# Side-chain replacements in a minibinder against a PAS domain protein

The starting design was a helical minibinder of 94 residues that lay with its first two helices against a PAS domain-containing protein from Rhodospirillales.

Target sequence: MAEYKGIERRLVFRLLDYWEKKKNGRKMPALDDIKASELGDDWDWCFLILLGDEGENATFHHVGSLIWPTDRSPLVGKEVSSCAEESLIKQATRFMPRVLELGVPVSIGGECLDGGDKLLYRSTLMPLSSDDEFVDALFGGANCRKVTNK

Starting binder sequence: MTYEEIEDLIEDVLEKIKEKYKDDKDVISRAERASFHAEQALMDIFLAKGGNKELKNLEHVREIVLYNVRKDFKGVDPKILEDVLKEFEGIFNQ

Computed backbone of the complex, before any changes:
């Protein structure tokens, strides 16, 4: 499990700044505005979700290896609802209905379990739209710090 | 003072405490939680203001930091709590 170090504690702010810059006068950016190359190392802390018709069948389009280690069953192509309850990615996506309702980013932090580790995490989930009206994808990111066990 | 500057100072204090109390996992764990909770509370305030990164009410920032230290160190040896509080309060002694 990747550990929170230095600059990564500001991931939420960097992603929100990126999202704000990419929207460029619209309410929100489109999926095609989000570029892995522009996010660089942060891309491994990011994920993308595609929404089906009328918001149904939310599925993972990208999940960073620092959120979901590569030695686990891949999430890309799977429904967001199917991810393990005790996981960083589950916590980072649990406010998806709120983001869809509000049409603006939602950021949250807390404690969670992931693979038997207790983590302190921070996350953000941000809406995307191809028509600047209806949310059709989500852009997110999360990082964490493993808690020292007594 | 910006949010990033306060965050960096909190993290510097955390690392000092982890070294000073390297043989006391309970103190380390509490310091990790206190730092995180303080940073989260400050981040929530900053985000509620629409992303303005400058924190202008330093007494309020100080209160948030010290509140979280006392909360996460509840029940710990008073000498340890006092020492930890002194380190975090040092952020605001300019």
């Amino acid at each position: 499990m990747a550990e929170y170090k230095g600059i990564e504690r500001r991931l939420v702010f960097r992603l929100l700044d990126y999202w704000e810059k990419k929207k460029n006068g619209r309410k929100m950016p489109a999926l095609d505005d989000i570029k892995a190359s522009e996010l660089g190392d942060d891309w491994d802390w990011c994920f993308l979700i595609l929404l089906g018709d009328e918001g149904e069948n939310a599925t993972f389009h990208h999940v960073g290896s620092l959120i979901w280690p590569t030695d686990r069953s891949p999430l890309v192509g799977k429904e967001v609802s199917s991810c393990a309850e005790e996981s960083l990615i589950k916590q980072a996506t649990r406010f998806m209905p709120r983001v869809l309702e509000l049409g603006v980013p939602v950021s949250i932090g807390g404690e969670c379990l992931d693979g038997g580790d207790k983590l302190l995490y921070r996350s953000t989930l941000m809406p995307l739209s191809s028509d600047d009206e209806f949310v059709d994808a989500l852009f997110g990111g999360a990082n964490c710090r493993k808690v020292t066990n007594k | 003072m910006t949010y990033e500057e306060i965050e960096d100072l909190i993290e510097d204090v955390l690392e000092k405490i982890k070294e000073k109390y390297k043989d006391d996992k309970d103190v380390i764990s509490r310091a990790e939680r206190a730092s995180f909770h303080a940073e989260q509370a400050l981040m929530d305030i900053f985000l509620a203001k629409g992303g303005n990164k400058e924190l202008k009410n330093l007494e309020h920032v100080r209160e948030i930091v010290l509140y979280n230290v006392r909360k996460d160190f509840k029940g710990v040896d008073p000498k340890i709590l006092e020492d930890v509080l002194k380190e975090f309060e040092g952020i605001f002694n300019q």

Binder helix 1 presented the acidic residues E7, D8 and E11 to target R9, R10 and R145. Helix 2 stretched from target T148 and K150, across the strands bearing target E111 and R122, to a hydrophobic contact around target F13. All structures and outcomes here were computed predictions, not laboratory measurements.

Each variant was compared with the parent sequence, the best design up to that point. Target residues are labelled as such, and all others belong to the binder.

## F36->W

F36, in helix 2, rested against target G110, L120, Y121 and R122. The prediction placed F36->W about level with the parent sequence, which was retained. Tryptophan reached target R145 and left target G110, so the larger ring seemed to trade contacts without net benefit.

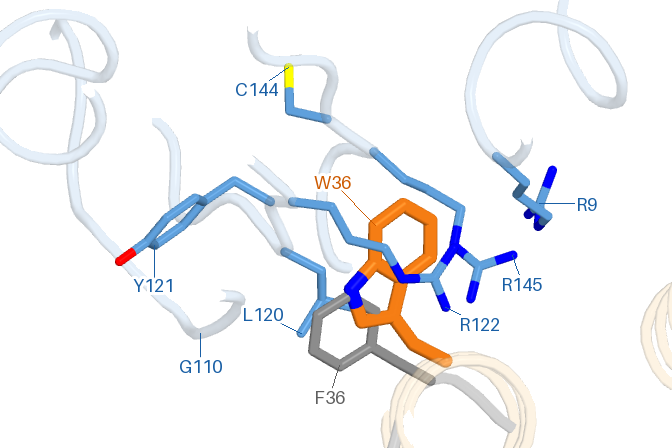
F36->W beside target L120, Y121, R122 and R145, with the old side chain gray, the new one orange and target residues blue. Only one of the repeated predictions is pictured each time, with dashes for its possible hydrogen bonds; the text counts only contacts that most of the models share.

## L9->K

L9, in helix 1, had no consistent contact with the target. The predicted binding outcome for L9->K was a wash, and the replacement was not kept. Lysine also stayed clear of the target, which probably explained the tolerance, although Q40 gained a hydrogen bond to target R122.

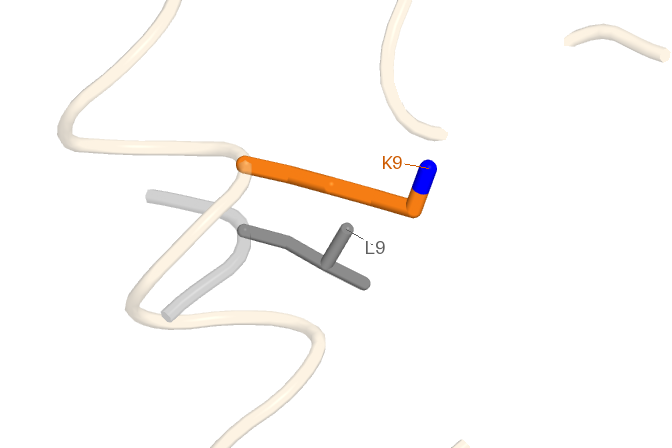
L9->K, with no target residue near enough to be drawn.

## R30->Y + L47->F

In helix 2, R30 made no lasting target contact, while L47 leaned on target F13. Modelled binding was diminished by R30->Y + L47->F, and the pair was dropped. The binder could not be placed reliably. The bulkier F47 may have crowded target F13, but neither replacement was tested alone.

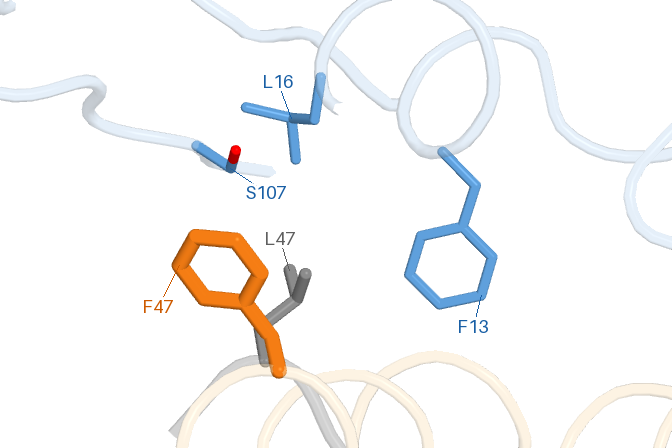
L47->F with target F13, L16 and S107.

## E4->R

E4, in helix 1, lay against target R10 and made a backbone hydrogen bond to it. All told, the E4->R variant was predicted to bind more weakly, and it was set aside. No dependable arrangement of the complex emerged. Repulsion was a plausible cause, since a positive side chain had replaced a negative one beside a target arginine.

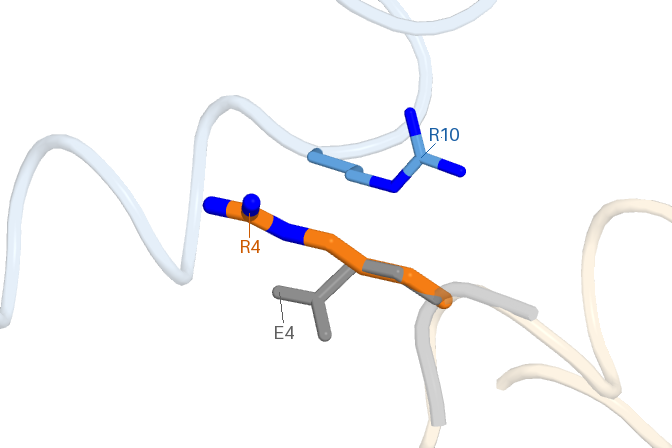
E4->R with target R10.

## E32->Q + F36->G

E32, in helix 2, hydrogen-bonded to target T148, including its backbone, and F36 covered the strands around target L120. E32->Q + F36->G was expected to leave the strength of the complex about unchanged, so the parent sequence stood.

Q32 kept those bonds, pressed against target T148 and added a backbone hydrogen bond to target R145. G36 made one to target R122, and H37 bonded to target E111. These additions may have offset the missing ring.

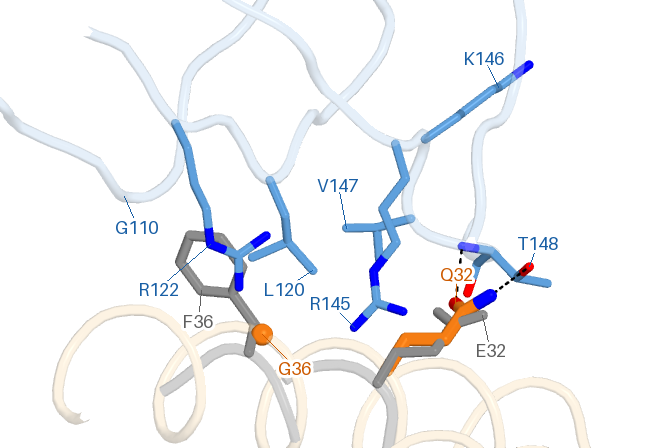
E32->Q + F36->G with target G110, L120, R122, R145 and T148.

## D8->Y + R33->H

D8, in helix 1, formed salt bridges with target R9 and R10. R33, in helix 2, paired with target E111 while sitting near the like charge of target K118. The calculation ranked D8->Y + R33->H below the parent sequence, and it was discarded. Its position on the target was uncertain. Both replacements removed a charge used in a salt bridge, so either could have been responsible.

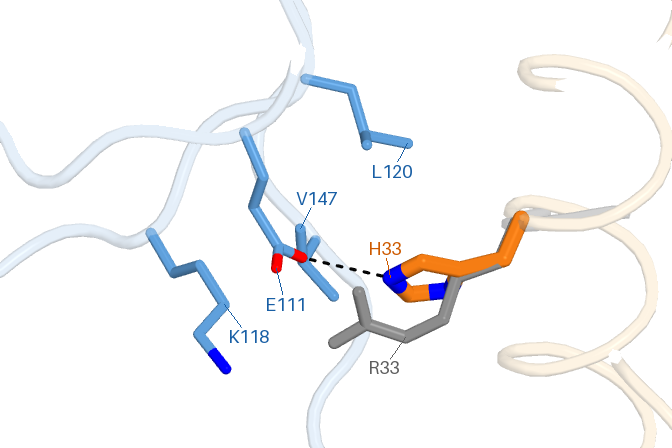
R33->H with target E111, K118, L120 and V147.

## D72->Y

D72 sat in helix 3 without a regular partner on the target. The predicted outcome for D72->Y was a large gain in binding, and this variant became the parent sequence.

Y72 only grazed target E111, too little to explain the size of the effect. Elsewhere, H37 gained a hydrogen bond to target E111, F36 made a backbone hydrogen bond to target R122, and E32 settled against target T148. Removing a negative charge near a target glutamate may have helped helix 2 to seat.

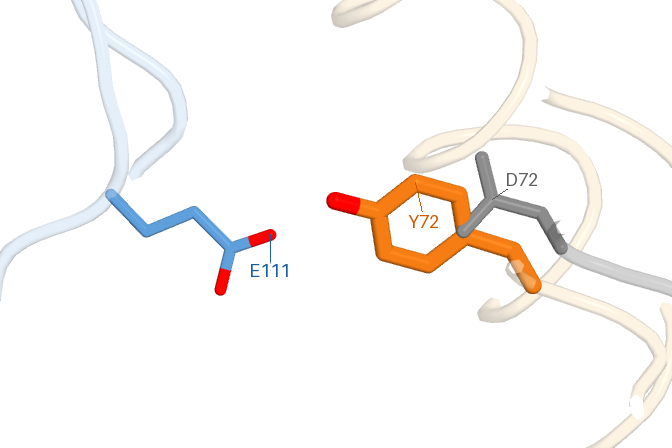
D72->Y with target E111.

## R33->L + F36->T

R33 now touched target V147 as well as pairing with target E111, and F36 lay across the neighbouring strands. Predicted binding was greatly diminished by R33->L + F36->T, which was not adopted. The model gave no trustworthy placement. Because an earlier variant had tolerated losing the F36 ring, suspicion fell on the lost charge at position 33, though threonine, a poor helix former, could have contributed.

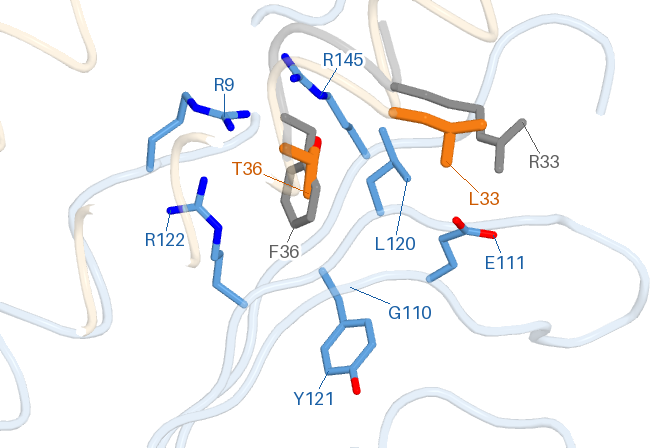
R33->L + F36->T with target G110, E111, L120, Y121 and R122.

## D26->I + E39->L

Both helix 2 acids made salt bridges, D26 with target K150 and E39 with target R122 and R145. Overall, the D26->I + E39->L variant was computed to bind far more weakly and was rejected.

I26 held no target contact, and L39 merely brushed target R122. K25 also lost its packing against target N149, as did E32 against target T148. The likely cost was leaving basic target residues without these acidic partners, although the share of each replacement was unknown.

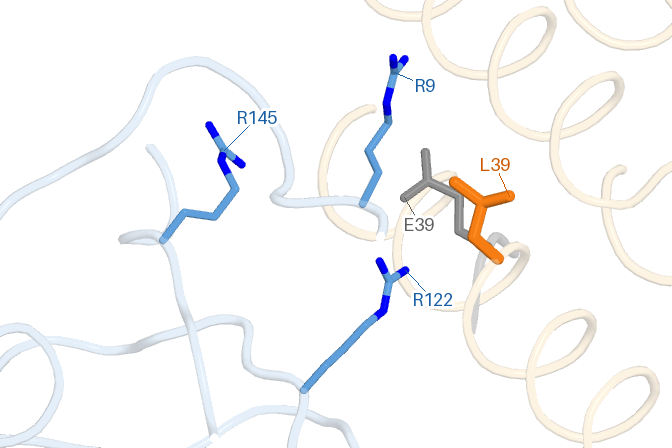
E39->L with target R9, R122 and R145.

## I28->Y + R33->K

I28, in helix 2, rested on target T148, while R33 engaged target E111 and V147. I28->Y + R33->K was expected to weaken the complex greatly, and the parent sequence was kept.

Y28 still met target T148, but K33 lost both favourable contacts and remained near the positive target K118. K25 also left target T148, and D26 lost its salt bridge to target K150. Lysine may have lacked the reach of arginine, or the tyrosine may have displaced its neighbours.

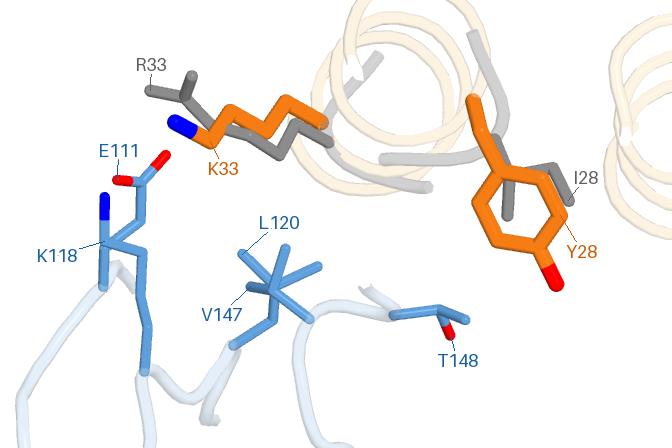
I28->Y + R33->K with target E111, K118, V147 and T148.

## K25->Q

K25, early in helix 2, ran along target T148, N149 and K150. The prediction put K25->Q below the parent sequence, so lysine stayed. Q25 touched only target T148, suggesting that the longer lysine was useful for covering this loop despite the positive charge nearby.

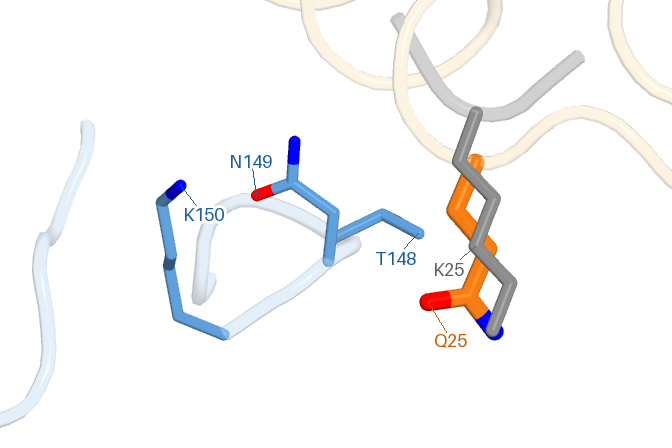
K25->Q with target T148, N149 and K150.

## E4->Y + F46->V

E4 lay against target R10, and F46, in helix 2, had only a glancing contact with target F13. The computed binding outcome for E4->Y + F46->V was a gain, and both replacements entered the parent sequence.

Y4 contacted target R10 and F13, while V46 and the loop residue K53 also closed onto target F13. Better enclosure of that ring was a reasonable explanation, but the credit could not be divided between the replacements.

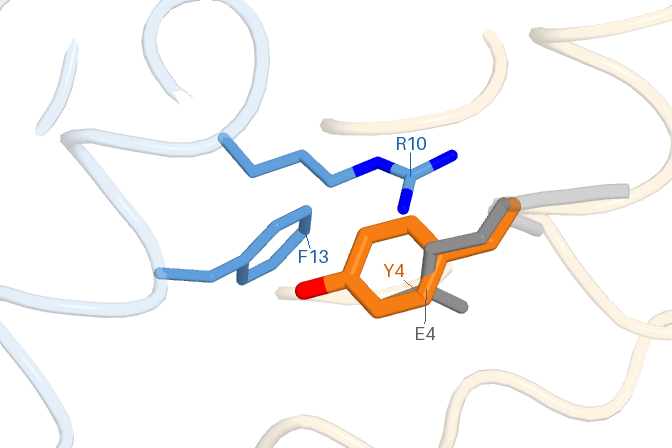
E4->Y with target R10 and F13.

## L14->I + E32->D

L14, in helix 1, skimmed target R145, and E32 held target T148 through hydrogen bonds and packing. Modelled binding was reduced by L14->I + E32->D, and neither was carried forward.

I14 had no stable target contact, and D32 made only faint ones with target L120, R145 and T148. E11 lost its salt bridge to target R145, while K25 and I28 slipped from target N149 and T148, respectively. Aspartate was probably too short for the bonds that glutamate and glutamine had both made, though I14 could also have mattered.

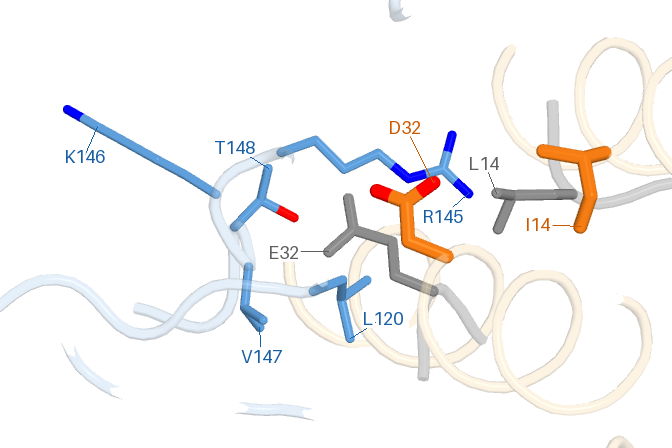
L14->I + E32->D with target L120, R145 and T148.

## Q40->N

Q40, in helix 2, touched target G109 and hydrogen-bonded to target R122. On balance, the Q40->N variant was predicted to bind much as before, and glutamine was retained. N40 kept the hydrogen bond, perhaps the more useful interaction, but no longer reached target G109. F36 lost its contact with target G110 and its backbone bond to target R122 at little apparent cost.

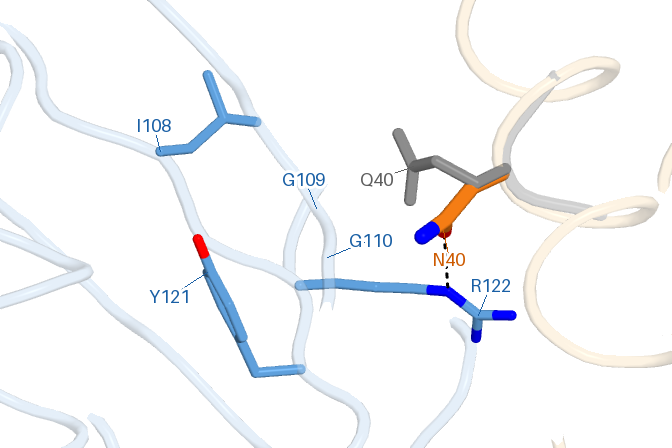
Q40->N with target G109, G110 and R122.

## R33->K + F36->Q

R33 lay against target E111 in a salt bridge, and F36 spanned target G110, L120, Y121 and R122. R33->K + F36->Q was expected to weaken the complex severely and was dropped.

K33 kept the salt bridge this time, while Q36 touched target L120 and bonded to the backbone of target Y121. E7 gained a salt bridge to target R122, but Q40 lost its bond to that residue, and M43 and K53 left target V12 and F13, respectively. The scattered losses suggested a shift of helix 2, which either replacement might have caused.

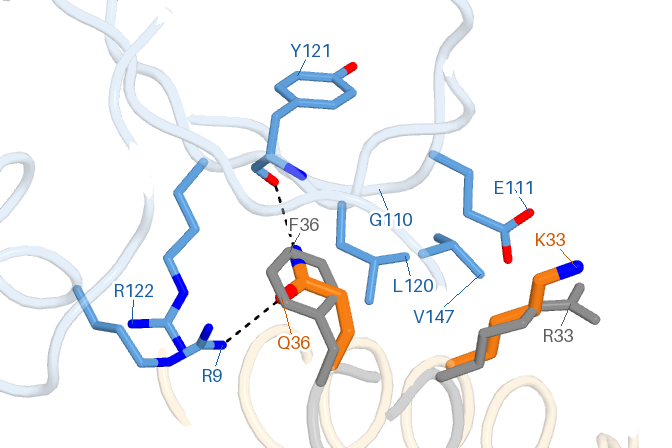
R33->K + F36->Q with target G110, E111, L120, Y121 and R122.

## Y4->F + D44->Q

Y4 sat against target R10 and F13, whereas D44, in helix 2, had no persistent target contact. The computed ranking placed Y4->F + D44->Q above the parent sequence, and both were kept.

F4 preserved the packing and made a backbone hydrogen bond to target R10, and Q44 lightly touched target S107 and I108. At target R122, E7 gained a salt bridge, while the F36 backbone bond and M43 packing disappeared. A more hydrophobic ring or the removal of a charge may have helped, but these mixed changes did not settle the cause.

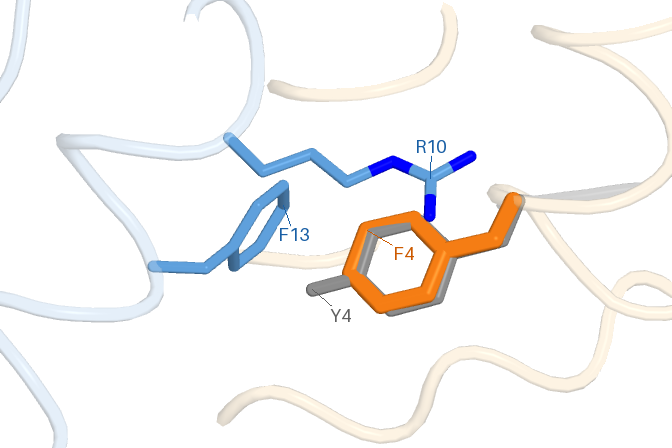
Y4->F with target R10 and F13.

## E4->F + D44->Q + F46->V + D72->Y

The best design overall carried these four replacements and ranked far above the start in predicted binding, with a confidently modelled interface.

Final binder sequence: MTYFEIEDLIEDVLEKIKEKYKDDKDVISRAERASFHAEQALMQIVLAKGGNKELKNLEHVREIVLYNVRKYFKGVDPKILEDVLKEFEGIFNQ

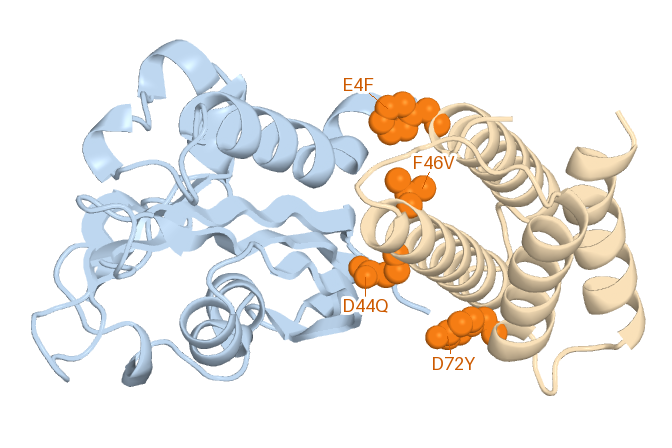
The whole final complex, with the target pale blue, the binder pale orange and side chains that differ from the start as orange spheres.

## What the target wanted from a binder

The predictions favoured acidic side chains facing this largely basic surface: E7, D8 and E11 around target R9, R10 and R145, E39 at target R122, and D26 at target K150. The acidic target E111 was met by R33 and H37. Every variant lacking R33 fared worse, although each carried a second replacement. Nearby, tyrosine in place of aspartate at position 72 gave the only predicted gain traceable to a single change.

Around target F13, the predictions favoured hydrophobic packing from Y3, M43, V46 and L47, together with an aromatic ring at position 4. The target loop around T148 suited long side chains, with lysine at 25 and glutamate, or possibly glutamine, at 32. Position 36 accepted phenylalanine or tryptophan, and even glycine alongside Q32, while threonine and glutamine appeared only in much poorer variants that also lacked R33.

The changes to avoid were arginine at position 4, glutamine at 25 and, on the less direct evidence of paired replacements, shortening E32 or exchanging salt-bridging residues for uncharged ones.